Biochemist: The target is an ApaG domain-containing protein from Alphaproteobacteria: MYCNDDFATERDNGIVISVYNELLNEKAVGDEFCWGYYLRIENNSPDKISLLGRKISITDVKGRQVSVASEGFGGELPELEPGEVFEFEDYATSKASAVLCGSCKIANDRHEIKDIRLPVLSLIANDNGRVLN

The starting nanobody, numbered sequentially along its chain, is: DVQLVESGGGVVQPGGSLRLSCVASGYTSGLPGHGWYRQAPGKEREKVAHILRDGTTFYADSAKGRFTISRDESKNTVYLQMNSLRPEDTAAYYCRAISLSEPVVYWGQGTLVTVSS

Structural biologist: All structures and binding effects here come from a prediction model, not from laboratory measurement.

Biochemist: What does D54K do in the binder's CDR2?

Structural biologist: D54 has no stable contact with the target. The swap is predicted to strengthen binding, so this variant becomes the running best. K54 forms a salt bridge with target D90, and turning a negative charge positive beside that acid probably explains the gain.

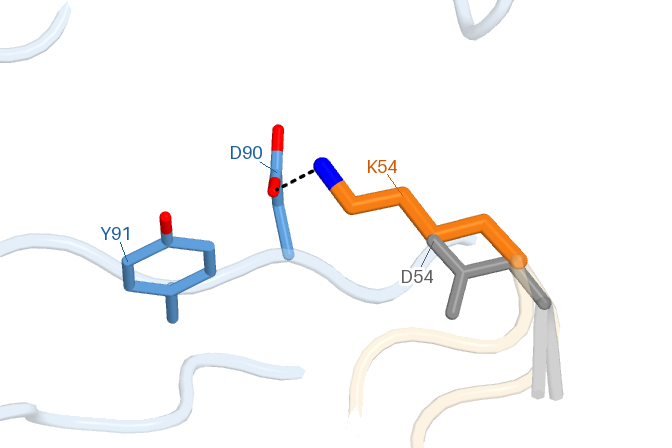
D54K is shown near target D90 and Y91, with the old side chain gray, the new one orange and target residues blue. Only one of the repeated predictions is pictured each time, with dashes for its possible hydrogen bonds; the description keeps to bonds found in a majority of the models.

Biochemist: And I98V, in CDR3?

Structural biologist: I98 rests against target Y20 and Y38. Predicted binding weakens, so isoleucine stays. Valine touches target F7 and Y20 but loses Y38; one carbon shorter, it seems unable to span the two tyrosines.

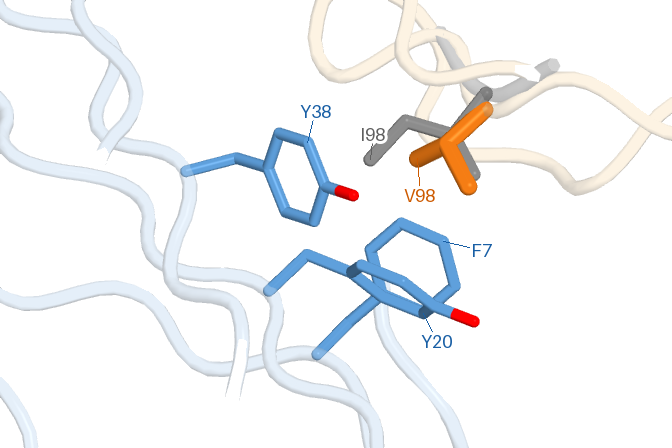
I98V is shown with target F7, Y20 and Y38.

Biochemist: What about P103V, further along that loop?

Structural biologist: P103 lies against target F7. This swap is predicted to weaken binding and is dropped. Valine keeps F7 and adds target R40, but the binder's L100 gives up target V19, Y20 and L39 while gaining E87. That rearrangement may cost more than valine adds.

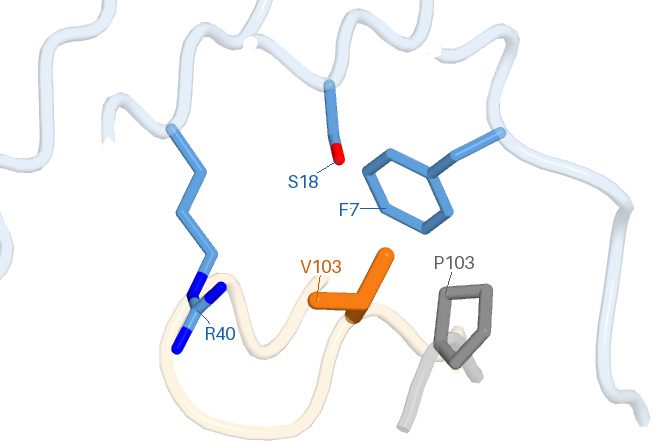
P103V is shown with target F7, S18 and R40.

Biochemist: Suppose K54W is combined with S101E in CDR3?

Structural biologist: K54 has its salt bridge to target D90, and S101 leans on target R40. The model predicts weaker binding, and neither swap is kept. W54 only grazes target E89, while E101 meets R40 without forming a salt bridge. Losing the D90 pairing is a plausible cause, though the swaps aren't separated.

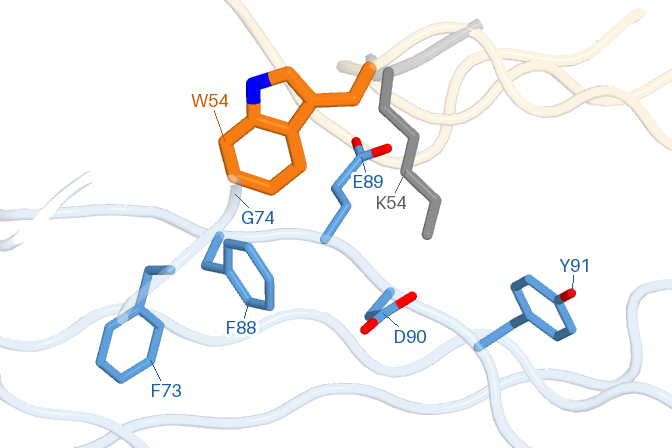
K54W is shown with target residues including E89, D90 and Y91.

Biochemist: How does P32Y in CDR1 fare with L52F in CDR2?

Structural biologist: P32 touches target Y38, and L52 lies along target E89, D90 and Y91. Together the swaps are predicted to strengthen binding, and both join the running best. Y32 covers target Y38, E87 and E89 and hydrogen-bonds to E87. F52 keeps leucine's partners and adds target L24 and Y38. The binder's R53 loses its salt bridge to E87, but the broader aromatic coverage apparently outweighs that. Neither swap can be credited alone.

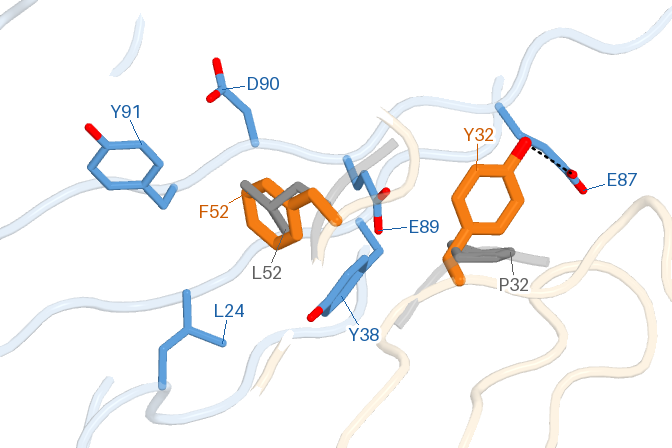
P32Y and L52F are shown with target L24, Y38, E87, E89, D90 and Y91.

Biochemist: What happens with Y32K and G33S, both in CDR1?

Structural biologist: Y32 has the contacts just described, and G33's backbone hydrogen-bonds to target E89. Binding is predicted to weaken sharply, so both are discarded. No reliable binding pose emerges. Losing the ring or crowding glycine's place could be responsible, but there are no contacts to tell us which.

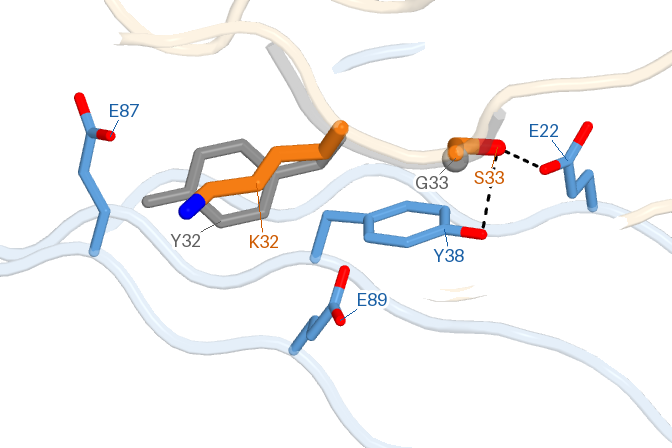
Y32K and G33S are shown with target E22, Y38, E87 and E89.

Biochemist: And F58V in CDR2, with S101R?

Structural biologist: F58 sits against target L24, C34 and Y91, while S101 now just brushes target R40 and E87. Predicted binding is essentially unchanged, and the running best stands. V58 retains only L24, and R101 is as peripheral as serine. New target contacts from the binder's F52, R53 and K54 may make up for the missing ring.

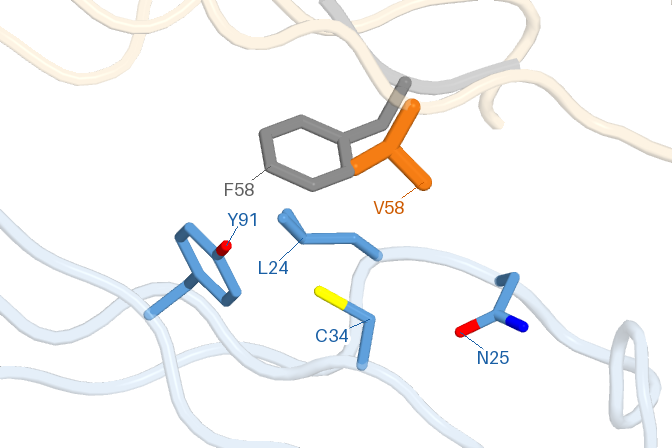
F58V is shown with target L24, N25, C34 and Y91.

Biochemist: What of I98W and L100Y together in CDR3?

Structural biologist: Here I98 contacts target F7, Y20 and Y38, and L100 contacts target F7, Y38, R40 and E87. The pair is predicted to weaken binding greatly and is set aside. The model finds no pose it trusts. Two large rings may overfill this patch, though either could be the cause.

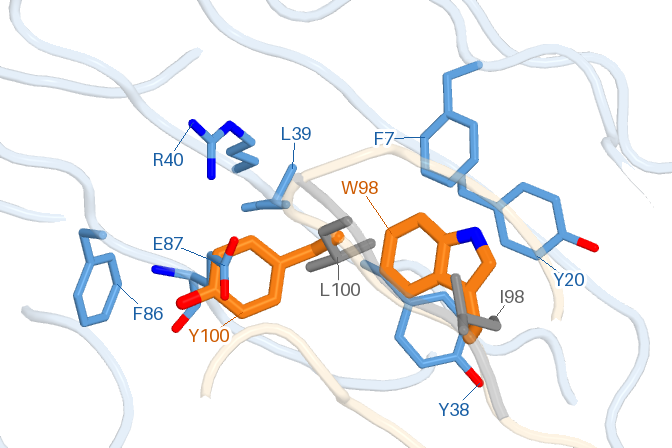
I98W and L100Y are laid onto the earlier design's pose, near target residues including F7, Y20, Y38 and R40.

Biochemist: How about L100F, with Y59I in CDR2?

Structural biologist: L100 has those same partners, and Y59 only skims target N25. Weaker binding is predicted, so neither carries forward. F100 keeps leucine's contacts and adds target S18 and L39, but the binder's P103 loses target F7, and I59 makes no lasting contact. The ring may displace its neighbor, although the contacts don't settle which swap hurts.

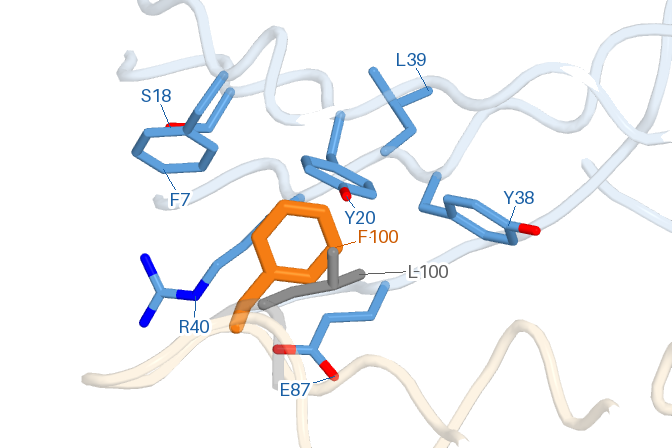
L100F is shown with target residues including F7, S18, Y38, L39, R40 and E87.

Biochemist: What does adding a hydroxyl through F52Y do?

Structural biologist: F52 nestles among target L24, Y38, E89, D90 and Y91. The swap is predicted to weaken binding severely, and phenylalanine stays. The binder shifts, Y52 is left grazing target E22, and the binder's H50 loses its hydrogen bond to Y38. The original site probably lacks room or a partner for the hydroxyl.

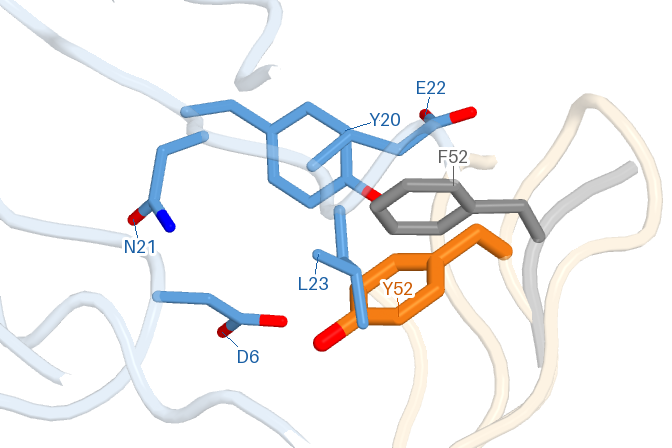
F52Y is shown with the old binder laid onto the new pose, near target D6, Y20, N21, E22 and L23.

Biochemist: Back in CDR1, what about Y32D?

Structural biologist: Y32 lies across target Y38, E87 and E89, with its hydrogen bond to E87. The prediction is for much weaker binding, so the swap is dropped. No dependable pose appears. Presumably aspartate both forfeits the ring's packing and repels the two glutamates.

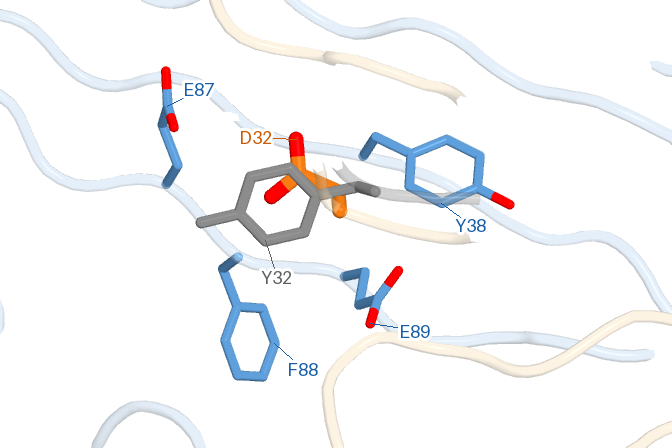
Y32D is laid onto the earlier design's pose, near target Y38, E87, F88 and E89.

Biochemist: And Y32E?

Structural biologist: It replaces the same tyrosine, with the same contacts. This too is predicted to weaken binding, though less drastically, and Y32 remains. E32 still reaches target Y38, perhaps thanks to its extra length, but puts negative charge near E87 and E89. The binder's G33 also loses its hydrogen bond to E89, consistent with repulsion disturbing the loop.

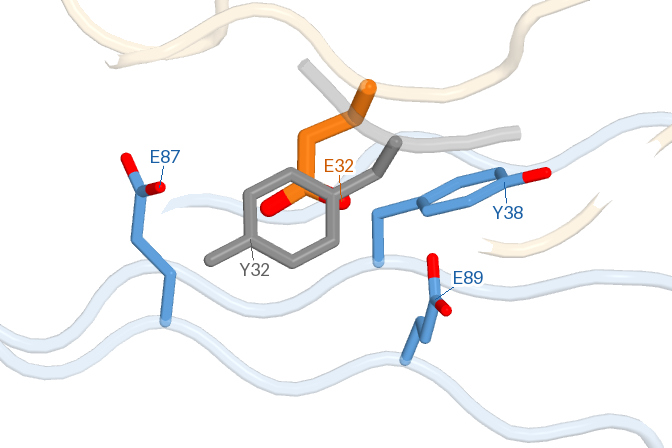
Y32E is shown with target Y38, E87 and E89.

Biochemist: What comes of G33N with V105L in CDR3?

Structural biologist: G33 makes that backbone bond to target E89, and V105 touches target Y20. Predicted binding weakens steeply, and both are rejected. N33 contacts target Y38 and hydrogen-bonds to E89, while L105 keeps Y20 and adds target D6. However, the binder's Y32 loses E89, and its L100 loses R40. A side chain at 33 may unsettle CDR1, but neither swap is isolated.

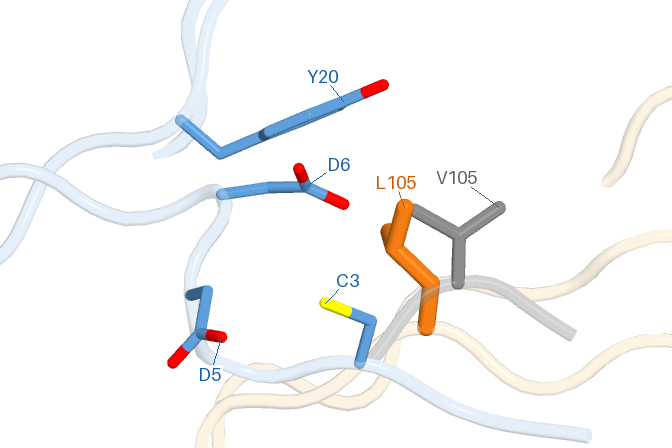
V105L is shown with target C3, D5, D6 and Y20.

Biochemist: And P103L in CDR3?

Structural biologist: The proline's partner is still target F7. Leucine is predicted to strengthen binding, giving a new running best. L103 reaches target F7, S18 and R40, and the binder's L100 trades packing against R40 for a backbone hydrogen bond to it. Since valine fared worse than proline, the gain probably reflects leucine's longer reach rather than simply removing proline.

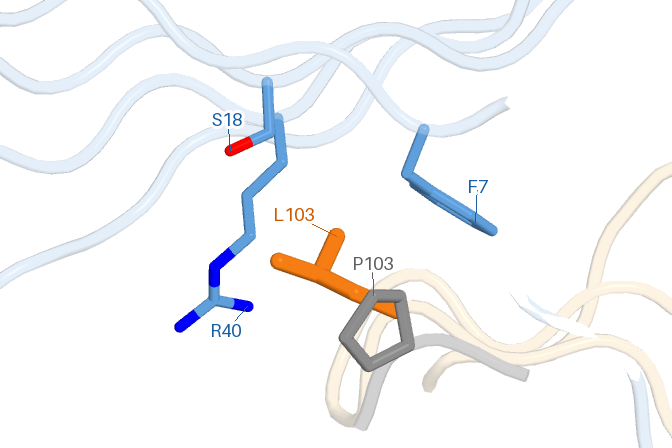
P103L is shown with target F7, S18 and R40.

Biochemist: What does L100Q do from there?

Structural biologist: L100 touches target Y38 and E87 and has that backbone bond to R40. Glutamine is predicted to weaken binding, so leucine stays. Q100 keeps those contacts, packs against R40 and hydrogen-bonds to target F88's backbone, while the binder's Y32 loses Y38. The new bond may not repay the cost of stripping water from a polar amide.

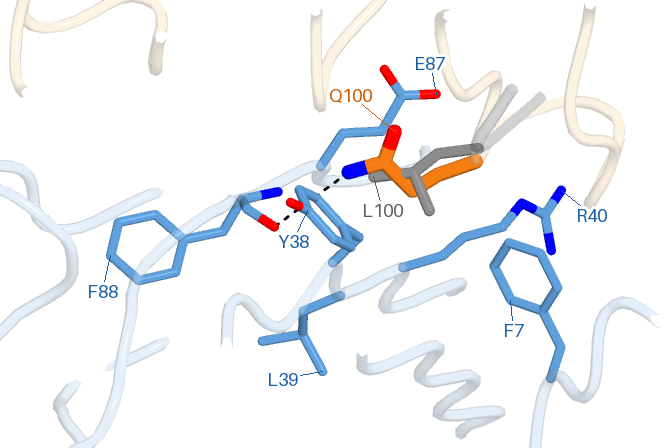
L100Q is shown with target F7, Y38, L39, R40, E87 and F88.

Biochemist: Which design is best overall?

Structural biologist: The one carrying P32Y, L52F, D54K and P103L. Its interface is modelled with confidence, and it is predicted to bind far more strongly than the start: DVQLVESGGGVVQPGGSLRLSCVASGYTSGLYGHGWYRQAPGKEREKVAHIFRKGTTFYADSAKGRFTISRDESKNTVYLQMNSLRPEDTAAYYCRAISLSELVVYWGQGTLVTVSS

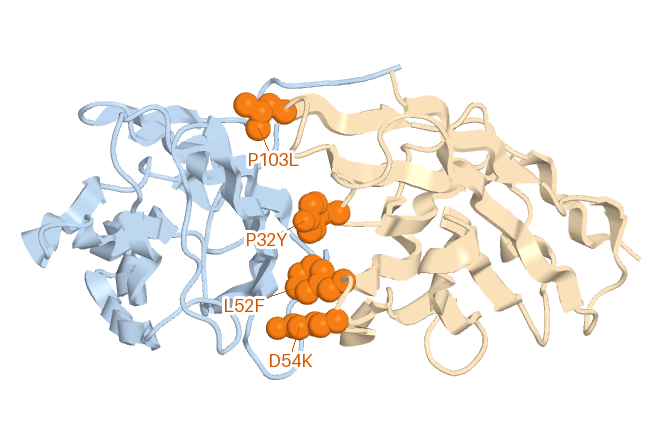
The final complex is shown with the target pale blue, the binder pale orange and the changed side chains as orange spheres.

Biochemist: So what does this target want from a binder?

Structural biologist: The predictions favor aromatic packing around target Y38 and the acidic stretch from E87 to D90: tyrosine at binder position 32 and phenylalanine at 52, with lysine at 54 to pair with D90. In CDR3 they favor aliphatic side chains of matching size: isoleucine at 98 across target Y20 and Y38, leucine at 100 beside Y38 and R40, and leucine at 103 over F7, S18 and R40. The binder's Y37, K47 and R96 provide polar partners for target E22, though they were never varied.

They disfavor acids at 32, a hydroxyl on the ring at 52, valine at 98 or 103, and glutamine at 100. Keeping G33 and avoiding rings at 98 and 100 also looks prudent, though that evidence comes only from paired swaps.